A surface that mixes charged side chains with small nonpolar patches poses a chemical problem: a binder must cover the patches while compensating every polar group that it takes away from water. The surface here belongs to the bacterial UPF0235 protein D0Y96_08495, and the binder is a 112-residue nanobody. All structures and effects on binding are model predictions, untested by experiment.

Target sequence, possibly a single domain: MPETAVSRLVKDSRDGARFMVRVTPRASRTALTGVMGAGDEAAVKVALQAPPVEGKANAALVEFLAELLDVPRTTVEIAGGAQSRNKLIAVRGRPAAEIAAKLEEAMGRVKA

Starting nanobody: EVQLVESGGGLVQAGGSLRLSCVASGITLSDDGGAWYRQPPGNERDWVATIYKDKPFYADSVKGRFTVSRDNAKNTLYLQMNSLEPEDTATYYCWDFDNDIWGQGTLVTVSS

Numbering is sequential along each chain and follows no antibody scheme. Mutations are always in the binder. The starting design, which the model cannot place reliably on the target, is the first running best.

In the p.Lys53Arg variant, the binder's predicted hold on the target is weaker. This CDR2 mutation keeps the positive charge but spreads it over a guanidinium group. Neither version docks convincingly, so contacts cannot explain the loss.

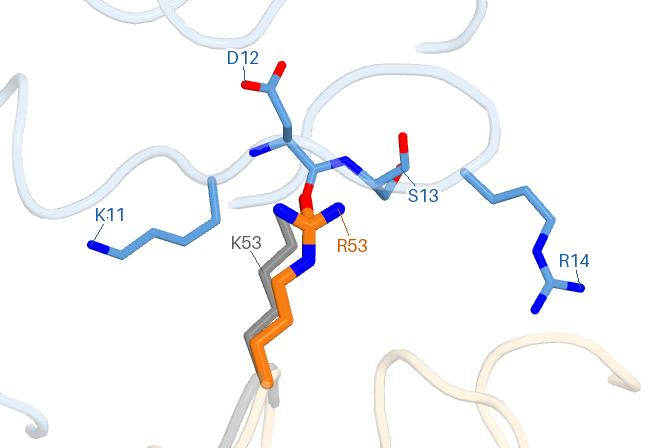
The p.Lys53Arg site near target Lys11 to Arg14, with the old binder laid onto the new pose; in close-ups the old side chain is gray, the new one orange and target residues blue. Each close-up shows one of several predicted models, with close polar atoms joined by dashes; the description keeps to bonds found in a majority of the models.

Judged against the running best, p.Thr50Val confers diminished predicted binding. Valine keeps the branched shape of this CDR2 threonine but lacks its hydroxyl, and the binder's placement stays uncertain.

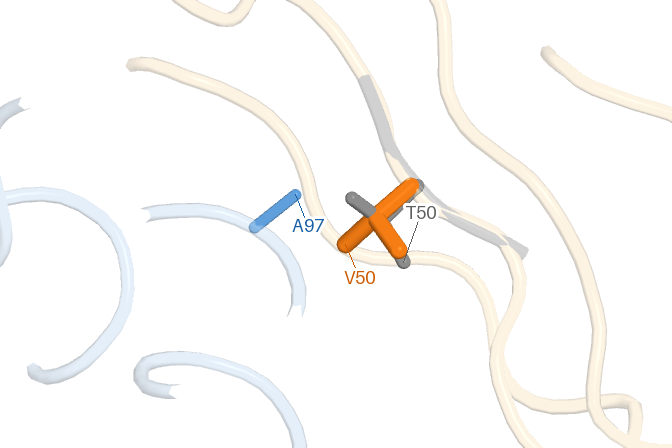
The p.Thr50Val site and target Ala97, with the old binder laid onto the new pose.

Here p.Asp100Asn is examined. Modelled binding is diminished by it. An amide replaces a carboxylate in CDR3, removing a negative charge without yielding a dependable complex.

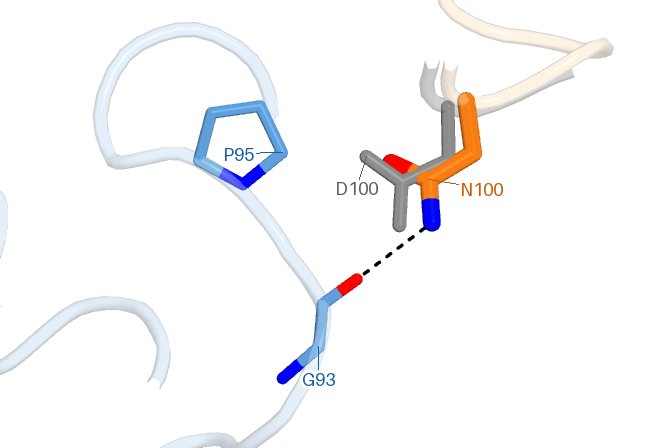
The p.Asp100Asn site with target Gly93 and Pro95, the old binder laid onto the new pose.

Assuming the binder acquires p.Asp100Thr, the complex is expected to be less stable. Both neutral replacements thus fall short of aspartate, which may reflect a use for its charge, although no reliable contact shows one at this stage.

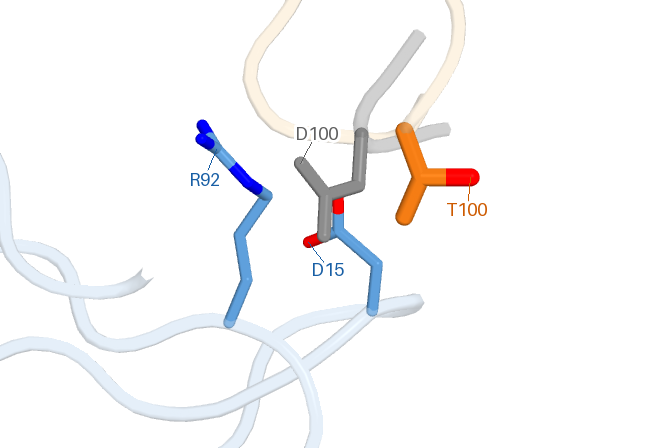
The p.Asp100Thr site with target Asp15 and Arg92, the old binder laid onto the new pose.

The mutation p.Gly34Leu probably impairs binding, according to the model. It adds bulk and restricts the backbone in CDR1, but with docking still unresolved the cause is unknown.

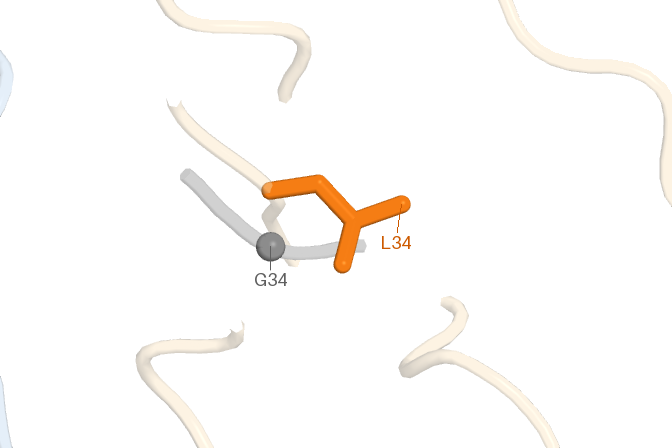
The p.Gly34Leu site, with no target residue close enough to be drawn.

In the p.Phe57Thr variant, the computed hold on the target is weaker. CDR2 trades an aromatic ring for a small polar side chain, and there is again no trustworthy interface to interpret.

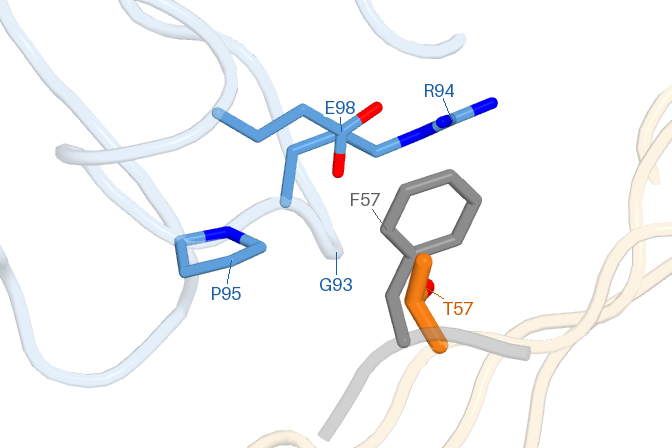
The p.Phe57Thr site with target Gly93, Arg94, Pro95 and Glu98.

Relative to the running best, still the starting design, p.Tyr52Leu confers diminished predicted binding. Leucine offers this CDR2 position neither a ring nor a hydrogen-bonding group, and the binder remains without a settled orientation.

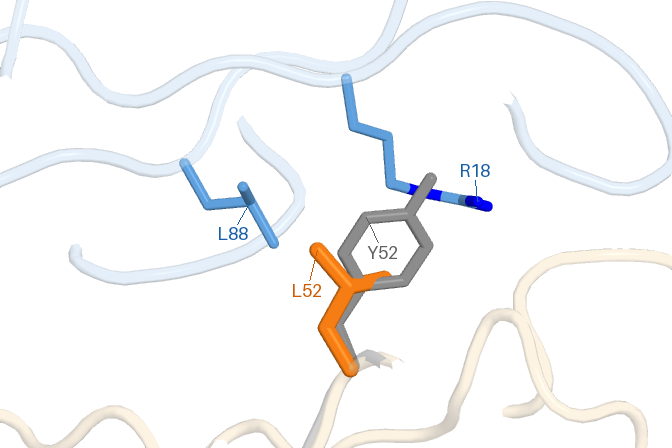
The p.Tyr52Leu site with target Arg18 and Leu88, the old binder laid onto the new pose.

Next p.Tyr52His is examined. Predicted binding is greatly enhanced by it. Where tyrosine gives no credible complex, His52 packs against target Pro72 and Arg94, both in loops, and hydrogen-bonds to Arg94. The position seems to suit a compact ring with a polar atom close to the backbone: leucine cannot make the hydrogen bond, and tyrosine carries its hydroxyl much farther out. This mutant becomes the running best.

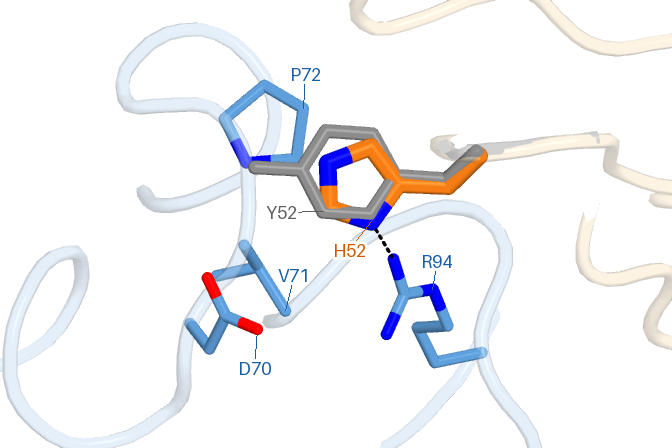
The p.Tyr52His site with target Asp70, Val71, Pro72 and Arg94.

If the binder acquires p.Thr50Asp and p.Phe97Leu, the complex is expected to be far less stable. In the running best, Thr50 hydrogen-bonds to the backbone of target Gly93. Phe97, in CDR3, packs against target Pro72 and Thr75 while its backbone bonds to target Thr74. The mutant no longer docks reliably. A carboxylate cannot donate a hydrogen bond as a hydroxyl does, and leucine has less reach than phenylalanine, but either or both could be responsible.

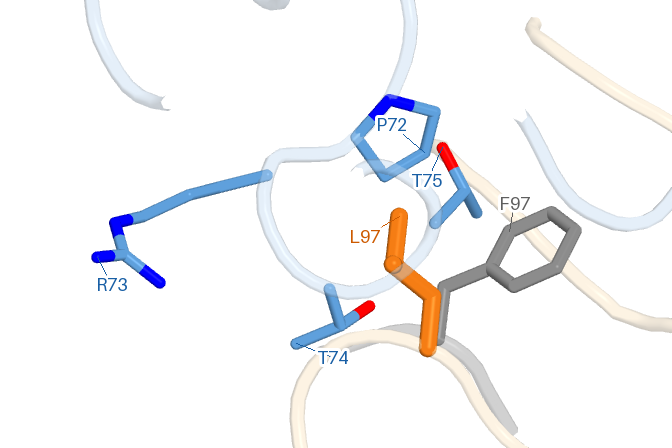
The p.Phe97Leu site and target Pro72 to Thr75, with the variant laid onto the earlier design's pose.

The mutation p.Phe97Met probably improves binding, by the model's estimate. Met97 keeps the packing on target Pro72 and Thr75 and the backbone bond to Thr74, at the junction of a loop and a helix. Elsewhere, binder Asp100 gains a salt bridge to target Arg92, while binder Trp95 loses its packing on Thr74. A flexible, unbranched side chain may let CDR3 settle more comfortably than a rigid ring does. The mutation is carried forward alongside His52.

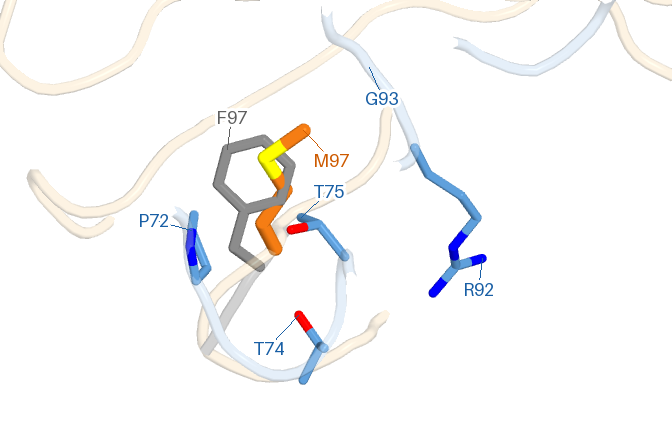
The p.Phe97Met site with target Pro72, Thr74, Thr75, Arg92 and Gly93.

In the variant combining p.Asp32Tyr and p.Thr50Ile, the predicted hold on the target is much weaker. Beforehand, Asp32 in CDR1 only grazes target Pro72 and Thr50 bonds to the Gly93 backbone; afterwards, the binder has no well-defined placement. Every replacement tried at position 50 removes the hydroxyl and fares worse, suggesting that this group matters, though the bulky tyrosine could also contribute here.

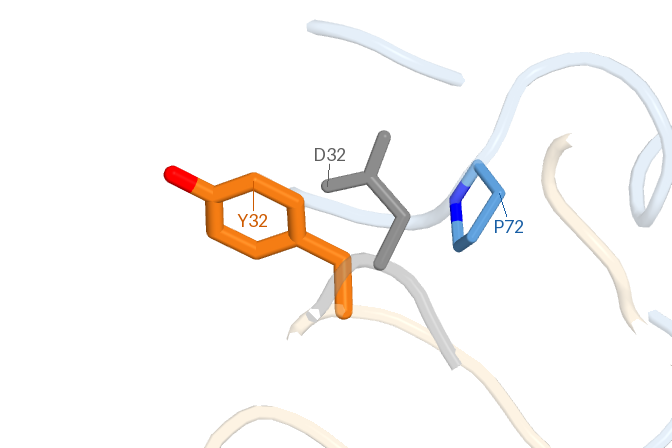
The p.Asp32Tyr site and target Pro72, with the variant laid onto the earlier design's pose.

Judged against the running best, p.Phe57Gln confers sharply diminished predicted binding. Phe57 lies against target Arg94, Pro95 and the helix residue Glu98, and with glutamine the model loses confidence in the complex. Although two of these partners are charged, their methylene groups and the proline ring offer a nonpolar surface, which a phenyl ring plausibly covers better than a flexible amide.

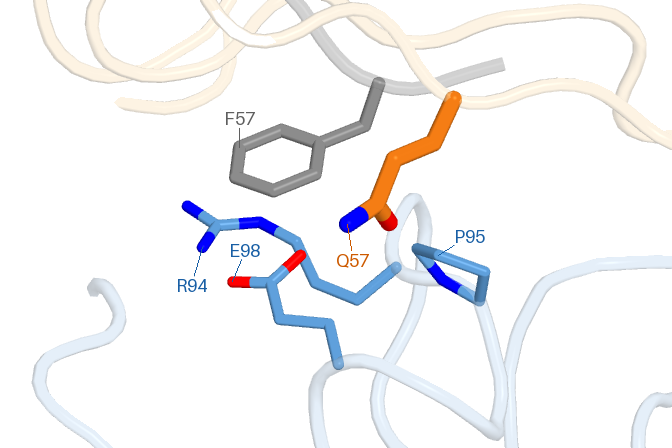
The p.Phe57Gln site with target Arg94, Pro95 and Glu98.

Here p.Asp31Asn and p.Asp32His are examined together. Modelled binding is enhanced by the pair. Position 31 makes no lasting target contact before or after, and His32 gives up the marginal contact of Asp32 with target Pro72. Binder Asp98, in CDR3, now packs on that proline. The benefit appears indirect, perhaps arising from the removal of two negative charges from CDR1, and cannot be assigned to either mutation alone. Both enter the running best.

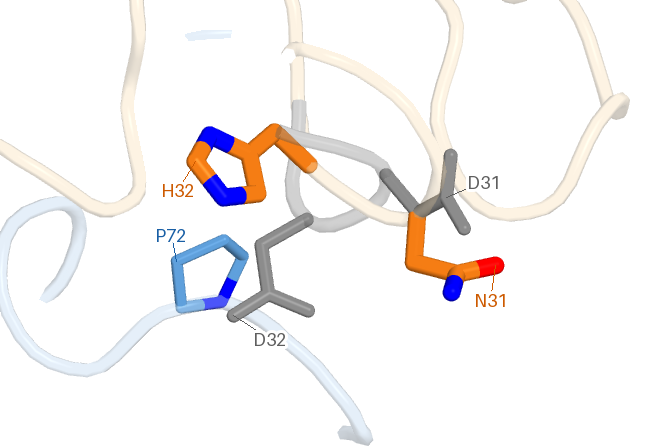
The p.Asp31Asn and p.Asp32His sites with target Pro72.

Should the binder acquire p.Phe57Trp and p.Asp100Ser, the complex is predicted to be far less stable. The running best has Phe57 on target Arg94, Pro95 and Glu98, and Asp100 against target Thr74; the mutant cannot be positioned with any certainty. The indole may be too large, or the loss of aspartate may be costly, as it is in the starting design. The two effects are not separable.

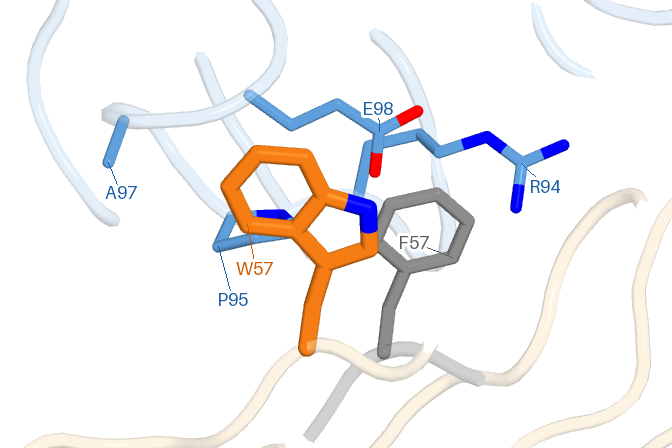
The p.Phe57Trp site with target Arg94, Pro95, Ala97 and Glu98.

The mutation p.Phe57Asp probably impairs binding severely, the model indicates. The ring's packing on target Arg94, Pro95 and Glu98 goes, and no convincing arrangement replaces it. Aspartate might in principle pair with the arginine, but it covers little surface and would bring a negative charge near the glutamate. As with threonine and glutamine, a polar side chain seems a poor substitute for the ring.

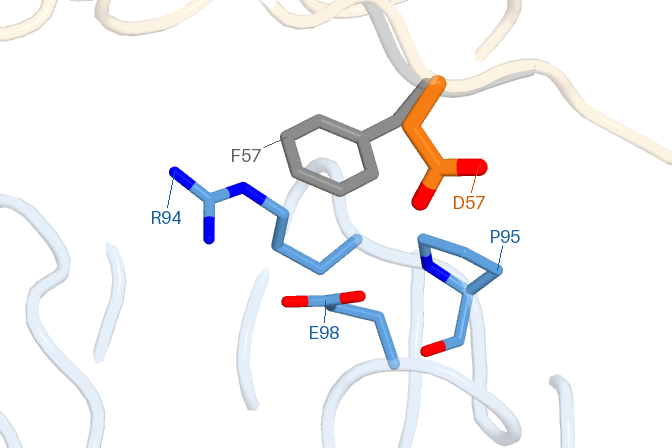
The p.Phe57Asp site with target Arg94, Pro95 and Glu98, the variant laid onto the earlier design's pose.

In the p.Tyr58Phe variant, the computed hold on the target is essentially unchanged. Either ring at this CDR2 position merely brushes target Pro95, so the hydroxyl appears to contribute little. The running best keeps Tyr58.

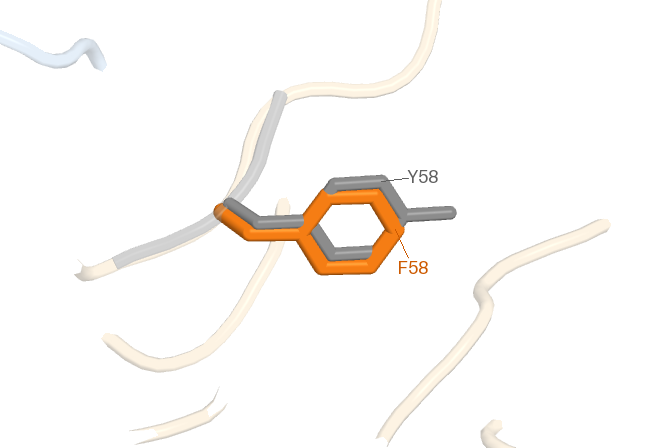
The p.Tyr58Phe site, with no target residue close enough to be drawn.

Judged against the running best, p.Phe57His with p.Trp95Tyr confers greatly diminished predicted binding. His57 preserves the packing on target Arg94, Pro95 and Glu98 and adds a hydrogen bond to Glu98. In CDR3, Trp95 packs against target Thr75 and the strand residue Arg92, whereas Tyr95 only hydrogen-bonds to Arg92. The new hydrogen bonds apparently fail to make up for smaller, more polar rings, although the loss cannot be divided between the two mutations.

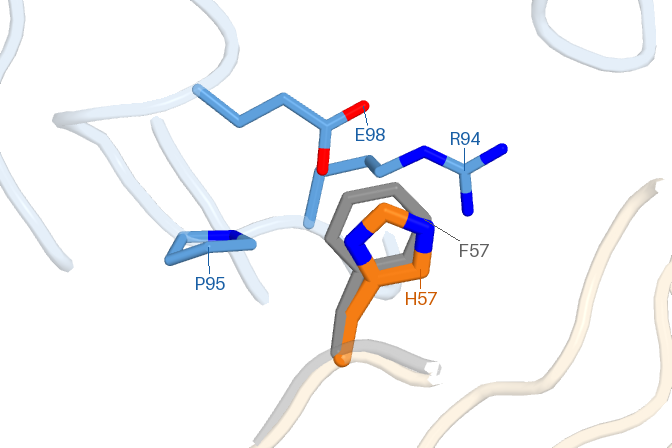
The p.Phe57His site with target Arg94, Pro95 and Glu98.

The best design overall carries p.Asp31Asn, p.Asp32His, p.Tyr52His and p.Phe97Met. Its predicted binding is far better than that of the starting design, and its interface is modelled with confidence.

Final sequence: EVQLVESGGGLVQAGGSLRLSCVASGITLSNHGGAWYRQPPGNERDWVATIHKDKPFYADSVKGRFTVSRDNAKNTLYLQMNSLEPEDTATYYCWDMDNDIWGQGTLVTVSS

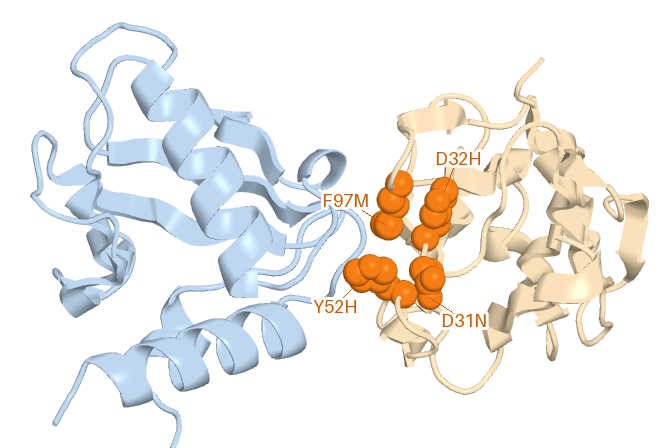
The whole final complex, with the target pale blue, the binder pale orange and side chains that differ from the start as orange spheres.

For this target, the predictions favor a binder that covers the surface around Pro72 and the stretch from Arg92 to Glu98 with closely fitted side chains. On the binder, that means a compact, hydrogen-bonding histidine at 52, a phenyl ring at 57 and a flexible methionine at 97, which in the final model also reaches target Gly93. They also favor keeping the Thr50 hydroxyl, the broad Trp95 ring and Asp100, although the evidence for Trp95 comes from a double mutant and the Asp100 salt bridge does not persist in the final model. Less acidic residues at 31 and 32 are favored as a pair, and position 58 accepts tyrosine or phenylalanine.

The framework supplies further modelled contacts that no mutant tests. Binder Glu44 and Asp46 form salt bridges with target Arg14, Tyr37 hydrogen-bonds to the backbone of target Asp15 and Gly93, and Trp47 packs on target Asp15 and Gly93 to Pro95 while pairing backbone to backbone with Arg14. In CDR2, Lys53 forms a salt bridge with target Asp70. One possible repulsion remains, between binder Asp60 and target Asp12. The predictions weigh against polar replacements for Phe57, tyrosine or leucine at 52, loss of the hydroxyl at 50, and giving up nonpolar packing for extra hydrogen bonds.